# A nanobody on a helical bacterial surface: a study in side-chain recognition

The target is a PII-uridylyltransferase/glutamine-synthetase adenylyltransferase domain-containing protein from Bacteria, shown here as a sequence that may be one domain of it.

Target sequence: MPENLAEEIYRLRQRMEKELGKENDQHRNIKTGRGGMVDVEFIAQYLQLKHGKGRPDLQCRNTLDALAVLQSESLISEKDYETLSTGYKFLRRLENKLRLVHDQSVNELTADSAYLKKLARHLGYKESSGHPEQLFQQEYAARTQAIREAFNRILSCSENA

The binder is a nanobody of 119 residues, numbered, like the target, sequentially along the chain.

Starting binder sequence: EVQLQESGGGLVQAGGSLRLSCAASGRTLYILSMGWFRQAPGKEREFVAEIRWLGGGTYYADSVKGRFTISRDNAKNTVYLQMNSLKPEDTAVYYCAAKLFGDSDDYYWGQGTQVTVSS

The two are predicted to dock like this:
Amino acid sequence: MPENLAEEIYRLRQRMEKELGKENDQHRNIKTGRGGMVDVEFIAQYLQLKHGKGRPDLQCRNTLDALAVLQSESLISEKDYETLSTGYKFLRRLENKLRLVHDQSVNELTADSAYLKKLARHLGYKESSGHPEQLFQQEYAARTQAIREAFNRILSCSENA
Amino acid sequence: EVQLQESGGGLVQAGGSLRLSCAASGRTLYILSMGWFRQAPGKEREFVAEIRWLGGGTYYADSVKGRFTISRDNAKNTVYLQMNSLKPEDTAVYYCAAKLFGDSDDYYWGQGTQVTVSS
């Protein structure tokens, strides 16, 4: 088992977030940004490394499969499993929709209201409130925040944003 | 993006050994895993071995377990495949592959290196 594993992973994640995420009020990155898909992937990889010695069932290559085995072995809580698995699925669905809308790989969300309203409609957010883009933004913010909080807790590191 | 350069392929007699190398360049900070696939004439490309970059966890196809060993040198951003007890059915073009964090369903591919095992 590598020494200082959690600190090494945390340091690499922060560097990746700064170099590739580049988030601000106008732009979010669903993969490399705060609480994005990479946070979930780092958590799964970390737990597989920490607990994987002598446990061949943890040798899953797929992120969602790995989270499921980790939960079945009680290596993550039911709450963290729900947060990470449903959050990752949400971000993957969003990635697929962005790819279809832009006809290329696009990982960035812009703050343009008309764009977000169209995207939210395609994602199935109800217009009954008149603000499907706000419903989408609220869910995106809640899920990415919950993922990041789990990341910090599981690696036992303070957030240094 | 990541660029992958294989080396070490060649001709070897059955029972012999070869060591393949694959050096990664470009955005290597974001590598999740690296590995090897192979494609024999008339067959689909198949998984051979994979190593996780941050902890060295390894995965092997059943057909190569016990004979092949994957390893890495993070300082050189290089992955190695030590192939022992080679058989004629191991003859194939071997492709280096990398997955990046955030793109775990997509592979970046090398151009391949030929391995030929004569009986």
């Amino acid at each position: 088992m590598p020494e200082n594993l959690a600190e090494e992973i945390y340091r690499l994640r922060q560097r990746m977030e700064k170099e590739l995420g580049k988030e601000n009020d106008q732009h979010r990155n669903i993969k490399t940004g705060r609480g994005g898909m990479v946070d979930v992937e780092f958590i799964a990889q970390y737990l597989q490394l920490k607990h994987g010695k002598g446990r061949p069932d943890l040798q899953c290559r797929n992120t969602l499969d790995a989270l499921a085995v980790l939960q079945s072995e009680s290596l993550i809580s039911e709450k963290d499993y729900e947060t990470l698995s449903t959050g990752y699925k949400f971000l993957r669905r969003l990635e697929n929709k962005l790819r279809l809308v832009h006809d290329q790989s696009v990982n960035e969300l812009t703050a343009d209201s008309a764009y977000l309203k169209k995207l939210a409609r395609h994602l199935g957010y109800k217009e009954s409130s008149g603000h499907p883009e706000q419903l989408f933004q609220q869910e995106y913010a809640a899920r990415t925040q919950a993922i990041r909080e789990a990341f910090n807790r599981i690696l036992s590191c303070s957030e240094n944003a | 993006e990541v660029q992958l350069q294989e080396s070490g392929g060649g001709l070897v007699q059955a029972g012999g050994s070869l060591r393949l190398s694959c050096a990664a360049s470009g955005r290597t900070l974001y590598i999740l895993s690296m590995g090897w696939f192979r494609q024999a004439p008339g067959k689909e490309r198949e998984f051979v071995a994979e190593i996780r970059w941050l902890g060295g966890g390894t995965y092997y196809a059943d057909s190569v377990k016990g004979r092949f060993t994957i390893s890495r040198d993070n300082a050189k951003n290089t992955v190695y495949l030590q192939m022992n007890s080679l058989k004629p059915e191991d003859t194939a073009v071997y492709y280096c592959a990398a997955k990046l964090f955030g793109d775990s369903d997509d592979y970046y591919w090398g151009q391949g290196t030929q391995v030929t095992v004569s009986s």

## The site

The nanobody sat across a largely helical surface. Target helices supplied Ile9, Leu12, Arg15, Met16, Glu19 and Leu20 from one stretch, Met37 to Leu49 from another, and Tyr88, Arg92, Glu95 and Arg99 from a third. Loops added Lys31 and the segment from Gln59 to Asn62. The site therefore offered greasy patches bordered by charge.

In the starting design, binder Phe101 in CDR3 covered the middle, packing on target Met16, Val38, Glu41, Phe42 and Gln45. Binder Glu50 formed a salt bridge with target Arg61, and binder Asp103 formed one with target Lys31. Structures and outcomes alike were computed, the outcomes from a model's scoring of the interface; nothing was measured. Each mutant below is compared with the best design up to that point, called the parent.

## CDR2 over the Gln59–Asn62 loop

The first mutant carried two CDR2 edits, Arg52His and Tyr59Glu. With them, the affinity of the binder for the target was predicted to stay about where it was, so the parent was kept. Arg52 had packed on target Gln45 and hydrogen-bonded to the backbone of Cys60 and Arg61; His52 packed on Leu49 instead. Tyr59 had packed on Gln59 and Arg61, whereas Glu59 kept only Gln59. The binder's Glu50 and Tyr107 also lost their polar contacts with Arg61, but its Asp105 gained hydrogen bonds to Thr63, which may have offset part of the loss.

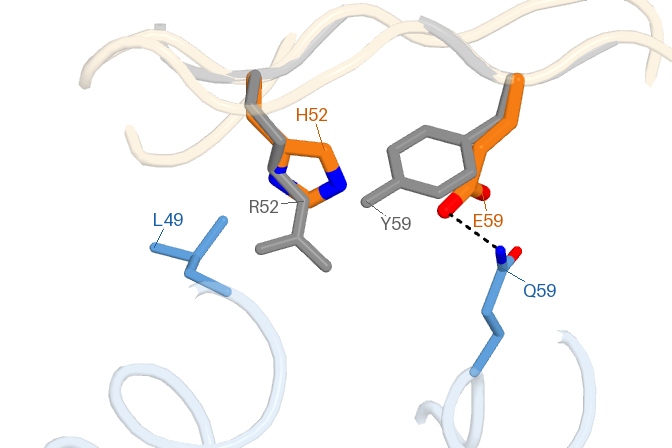
Arg52His and Tyr59Glu near target Leu49 and Gln59 (blue), with old side chains in gray, new ones in orange, and the old binder laid onto the new pose. These views use one predicted model apiece and draw its polar contacts as dashes; the discussion ignores those that don't recur across predictions.

## CDR1 and the centre of the helices

The next mutant changed one CDR1 residue, Leu32Gln. Binding came out stronger than for the parent in the model, and the edit was carried forward. Both side chains packed on target Gln45, but glutamine is polar, as is its neighbor, and was probably the better match. Elsewhere, binder Leu54 gained packing on target Leu12, and binder Lys99 no longer lay close to the like charge of Arg61.

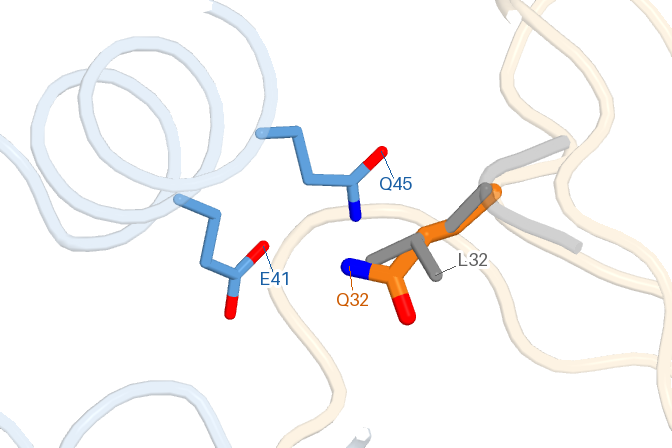
Leu32Gln, with target Glu41 and Gln45.

Two edits followed together, Gly55Trp in CDR2 and Phe101Trp in CDR3. With both applied, binding to the target was presumably enhanced, and this mutant became the parent. Gly55 had only grazed target Leu49; Trp55 packed on Ile9 and Leu49. Trp101 kept all five of Phe101's partners: Met16, Val38, Glu41, Phe42 and Gln45. The larger aromatic surface at both positions is a likely reason, though the pair does not show how much each edit contributed. Binder Tyr30 also gained packing on Leu12, while Gln32 lost its packing on Gln45.

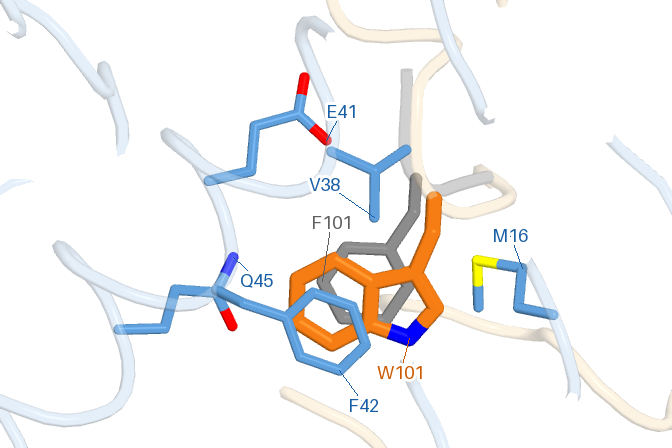
Phe101Trp, with target Met16, Val38, Glu41, Phe42 and Gln45.

Another mutant paired Tyr30His in CDR1 with Trp101Phe in CDR3. With these edits, the predicted affinity stayed where it was, and the parent, with Tyr30 and Trp101, was retained. Tyr30 had packed on target Leu12, Met16 and Leu20 and hydrogen-bonded to Glu19; His30 kept only Met16 and Leu20. Phe101 still reached all five of Trp101's partners, and binder Leu29 gained packing on Glu19 and Leu20. The central contacts thus survived, which is consistent with the even result.

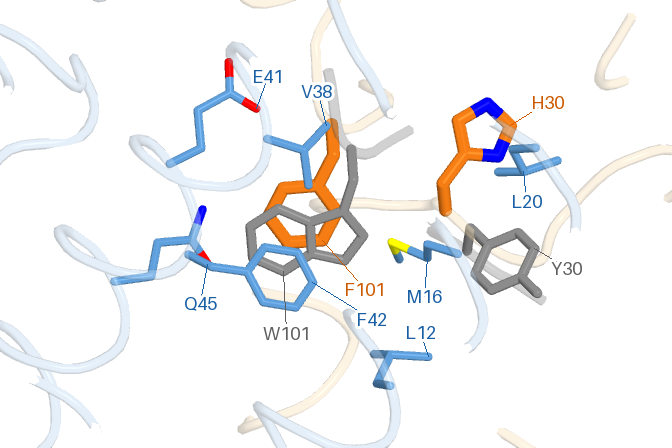
Trp101Phe and Tyr30His, with target Leu12, Met16, Leu20, Val38, Glu41, Phe42 and Gln45.

## CDR2 and CDR3 around Arg61

Arg52Trp was then tried alone in CDR2. Binding came out weaker than for the parent by the model's estimate, and arginine stayed. Arg52 had packed on target Gln45 and hydrogen-bonded to Gln48 and to the backbone of Cys60. Trp52 packed on Gln45, Gln48 and Leu49 but made neither hydrogen bond. Extra aromatic surface probably did not repay those lost polar contacts, even though binder Trp55 gained packing on Phe42.

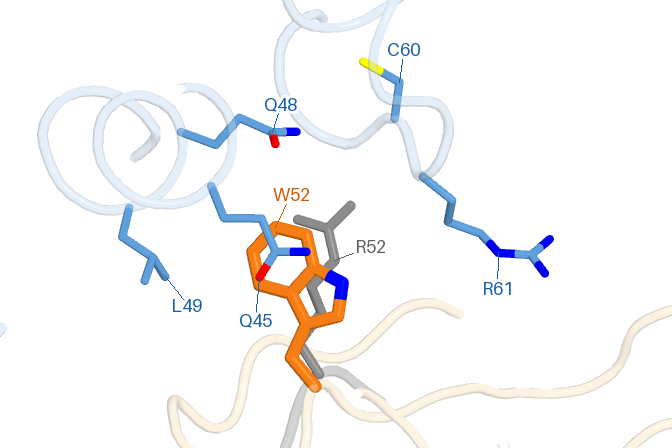
Arg52Trp, with target Gln45, Gln48, Leu49, Cys60 and Arg61.

The following mutant combined Gly57Val in CDR2 with Lys99Arg in CDR3. With both applied, binding was presumably enhanced, and they were carried into the parent. Neither original residue had a steady target contact. Val57 came only lightly against Leu49 and Gln59, while the side chain of Arg99 hydrogen-bonded to the backbone of Arg61, despite the like charge of that residue nearby. This new hydrogen bond may have helped, but the edits were not separated. Binder Gln32 also gained a hydrogen bond to Gln45, as Tyr30 lost its contacts with Leu12, Met16 and Glu19.

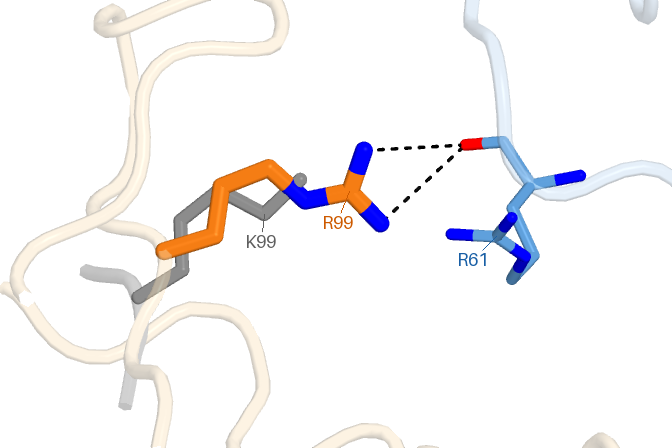
Lys99Arg, with target Arg61.

Arg52Asn in CDR2 came next, together with Gly102Asn in CDR3. With these edits, the affinity was predicted to fall a long way, and the parent stood. Its Arg52 packed on target Gln45 and hydrogen-bonded to Gln48 and to the backbone of Cys60 and Arg61, while the backbone of Gly102 hydrogen-bonded to Glu41. The mutant gave no trustworthy placement, so its contacts cannot explain the drop. Asparagine is shorter than arginine and uncharged, which may have mattered at position 52, but the pair leaves the blame undivided.

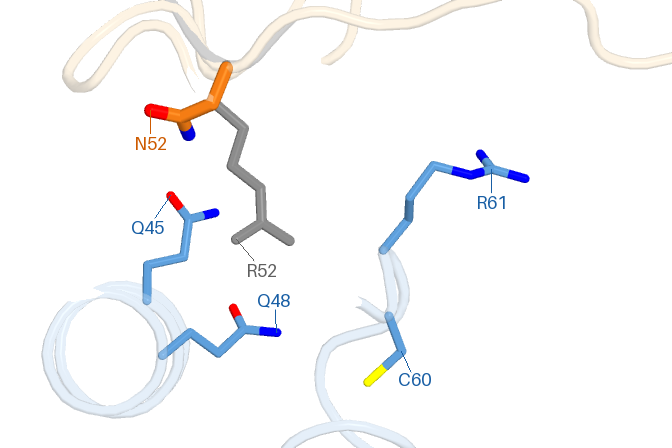
Arg52Asn laid onto the earlier design's pose, with target Gln45, Gln48, Cys60 and Arg61.

## The Leu12 edge and the Glu50 contact

Leu54Ile was a small CDR2 edit. Binding came out about equal to the parent's in the prediction, and leucine was kept. Leu54 had packed on target Leu12, while Ile54 only brushed against it. The two side chains are similar in size and equally nonpolar, so the change was probably too small to matter much at this edge.

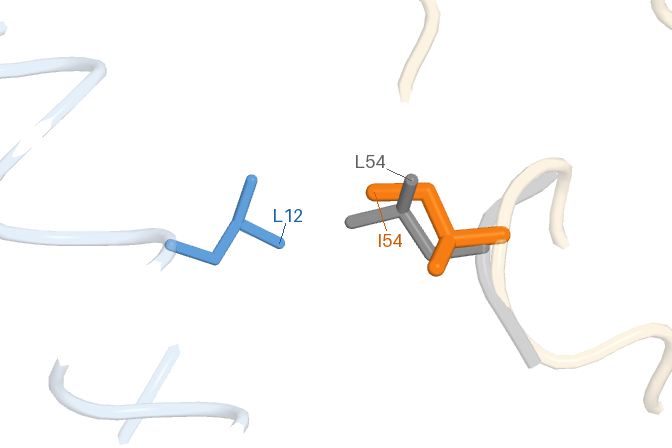
Leu54Ile, with target Leu12.

Leu29Phe in CDR1 was next joined to Glu50Lys in CDR2. With both applied, binding was presumably much reduced, and neither was kept. Phe29 gained packing on target Leu12, Arg15, Met16 and Leu20, where Leu29 had made only light contacts. Lys50, however, replaced the salt bridge to Arg61 with packing and hydrogen bonds at Gln59. The whole pose shifted, and binder Phe47 lost its packing on Arg61. Placing a positive charge where Glu50 had faced Arg61 is a plausible cause, but this mutant does not isolate it.

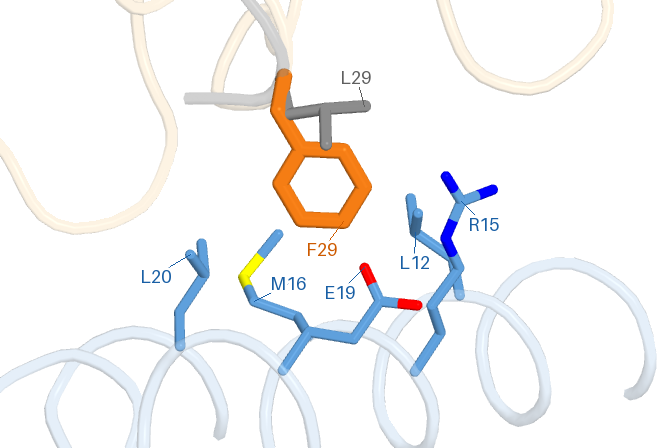
Leu29Phe, with target Leu12, Arg15, Met16, Glu19 and Leu20.

## Position 101 against Met16, Val38 and Phe42

Trp101Ile altered the CDR3 centre alone. With this edit, the predicted affinity fell steeply, and tryptophan was retained. Trp101 had packed on target Met16, Val38, Glu41, Phe42 and Gln45; Ile101 packed only on Met16. The smaller side chain probably left much of the surface uncovered. Nearby, binder Gln32 lost its hydrogen bond to Gln45, and Arg52 lost its packing on Gln45 and its hydrogen bond to Gln48.

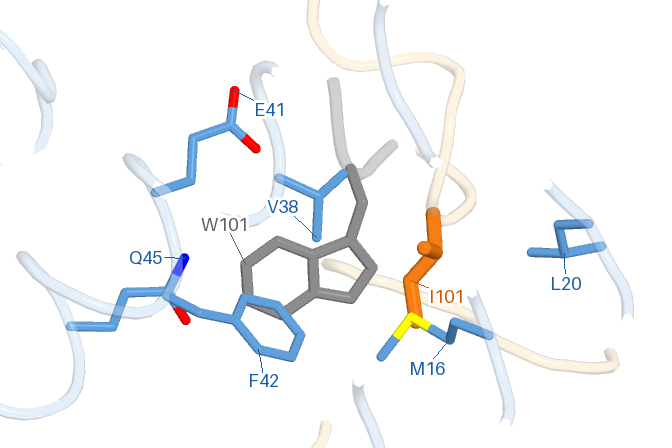
Trp101Ile, with target Met16, Leu20, Val38, Glu41, Phe42 and Gln45.

The same position was then tested with Trp101His. Binding came out weaker than for the parent, as modelled, and tryptophan stayed again. His101 kept packing on Met16 and Phe42 but lost Val38, Glu41 and Gln45. Histidine is aromatic, yet smaller and more polar than tryptophan, which probably suited this largely greasy patch less well. Binder Gln32 again lost its hydrogen bond to Gln45, and Tyr59 lost its packing on Cys60.

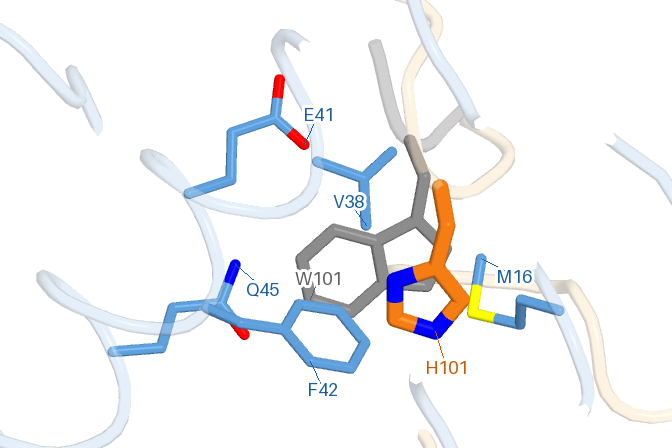
Trp101His, with target Met16, Val38, Glu41, Phe42 and Gln45.

## The acidic turn of CDR3

Tyr59Leu in CDR2 was combined with Asp103Asn in CDR3. With both applied, binding was presumably reduced, and the parent was unchanged. Tyr59 had packed on target Gln59, Cys60 and Arg61; Leu59 kept only Gln59. Asp103 had formed a salt bridge with Lys31, though close to the like charge of Glu95, whereas Asn103 hydrogen-bonded to Arg92. Asparagine carries no charge and cannot replace a salt bridge, a likely part of the loss. Binder Glu50 also lost its salt bridge with Arg61, while Trp55 gained packing on Pro2, Leu5 and Glu8.

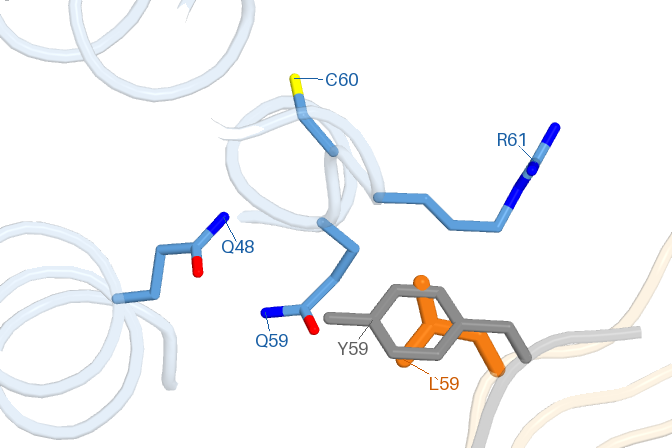
Tyr59Leu, with target Gln48, Gln59, Cys60 and Arg61.

Asp103Thr tested that CDR3 position by itself. With this edit, the affinity was predicted to fall, and aspartate remained. Thr103 made only slight contact with target Lys31 and Glu41. Being uncharged, it could not form the salt bridge to Lys31, which probably accounts for the weaker result.

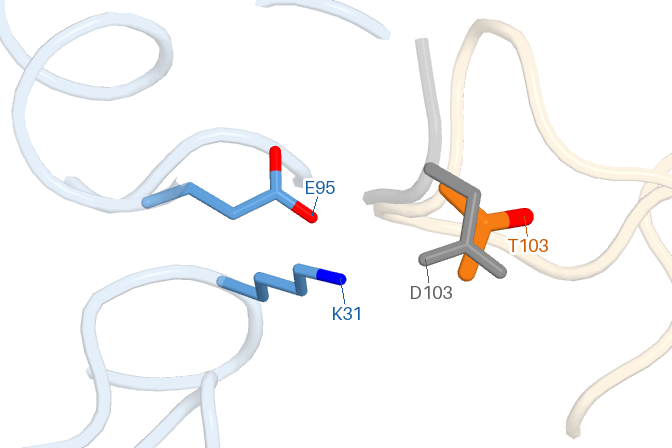
Asp103Thr, with target Lys31 and Glu95.

Asp103Glu retained the negative charge on a longer side chain. Binding still came out weaker than for the parent in the model, and the edit was dropped. The salt bridge to Lys31 was absent; instead, the backbone of Glu103 hydrogen-bonded to that lysine. The added length probably fitted less well here. Binder Tyr30 regained packing on Met16 and a hydrogen bond to Glu19, without raising the prediction.

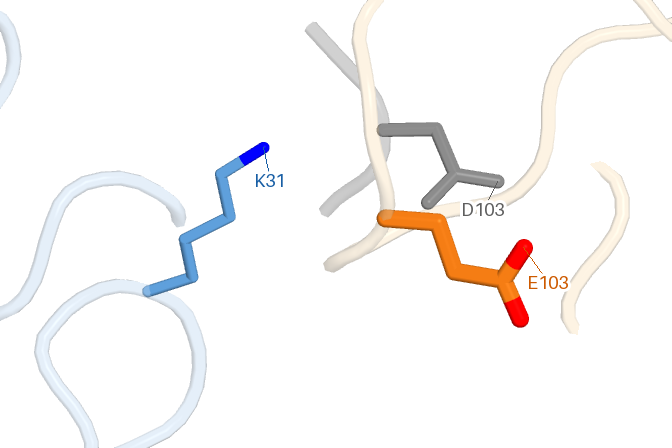
Asp103Glu, with target Lys31 and the old binder laid onto the new pose.

Gly102His was paired with Asp105Gly in the same loop. With both applied, binding was presumably reduced, and the parent was kept. The backbone of Gly102 had hydrogen-bonded to target Glu41; His102 packed on Leu20 instead. Asp105 had hydrogen-bonded to Asn62, and Gly105, lacking a side chain to do so, had no steady contact. Binder Arg99 also lost its hydrogen bond to the backbone of Arg61. These losses fit the result, but their shares are unknown.

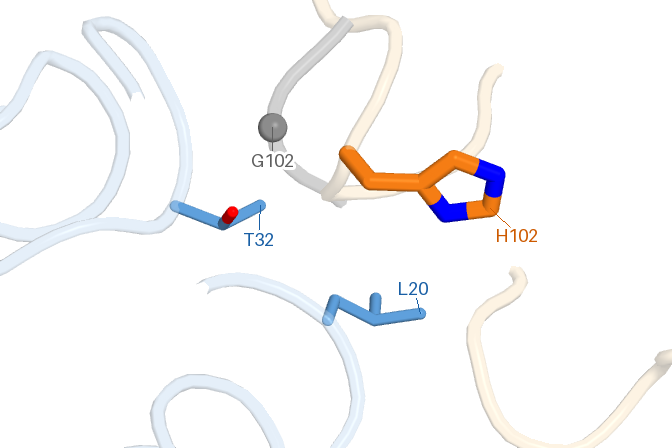
Gly102His, with target Leu20 and Thr32 and the old binder laid onto the new pose.

## The two tryptophans

Trp55Gly in CDR2 and Trp101Leu in CDR3 were applied together. With these edits, the predicted affinity fell, and both tryptophans stayed. Trp55 had packed on target Ile9 and Leu49; Gly55 merely skimmed Leu49. Leu101 held Met16, Val38 and Phe42 but lost Glu41 and Gln45. Less side-chain surface at both positions is a reasonable explanation, without showing which loss counted more.

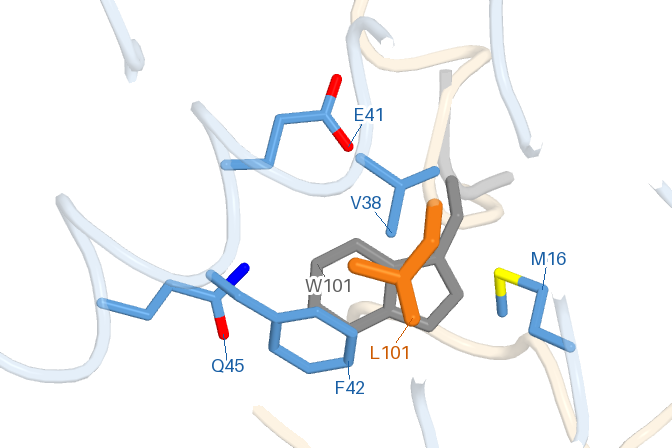
Trp101Leu, with target Met16, Val38, Glu41, Phe42 and Gln45.

## The best design

The best design was the parent carrying Leu32Gln, Gly55Trp, Gly57Val, Lys99Arg and Phe101Trp. Its binding was predicted to be far stronger than the starting design's, with moderate confidence in the modelled interface.

Best binder sequence: EVQLQESGGGLVQAGGSLRLSCAASGRTLYIQSMGWFRQAPGKEREFVAEIRWLWGVTYYADSVKGRFTISRDNAKNTVYLQMNSLKPEDTAVYYCAARLWGDSDDYYWGQGTQVTVSS

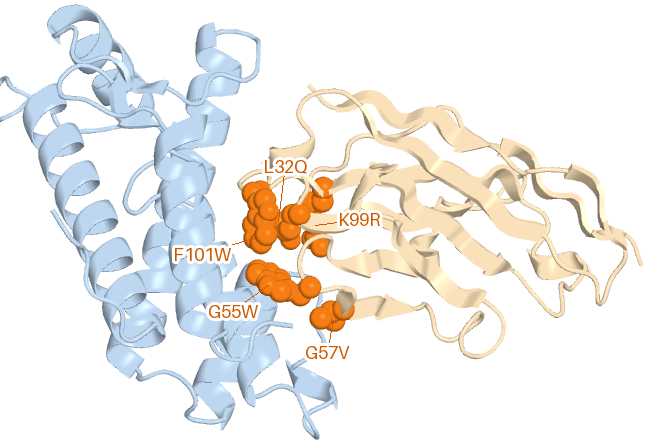
The whole final complex, with the target in pale blue, the binder in pale orange, and side chains that differ from the start as orange spheres.

## What this target wants from a binder

The predictions favor a large aromatic residue at binder position 101, over target Met16, Val38 and Phe42. Tryptophan and phenylalanine both reached the full patch; isoleucine and histidine alone did worse, as did leucine in a pair. Tryptophan at 55 adds cover on Ile9 and Leu49, though it was never tested alone.

Around the Arg61 loop, they favor arginine at 52 over tryptophan. Asparagine there fared badly in a pair, while histidine, paired in the starting design, held even. Glutamate at 50, tyrosine at 59 and arginine at 99 have supporting contacts, but their edits always came in pairs.

Position 103 wants aspartate, with both its charge and its short length: threonine and glutamate each did worse alone. Glycine at 102 and aspartate at 105 look worth keeping, with less certainty. Glutamine suits 32, and leucine or isoleucine serves at 54. The main things to avoid are small or polar replacements at 101, loss of the Lys31 salt bridge and, more tentatively, positive charge at 50.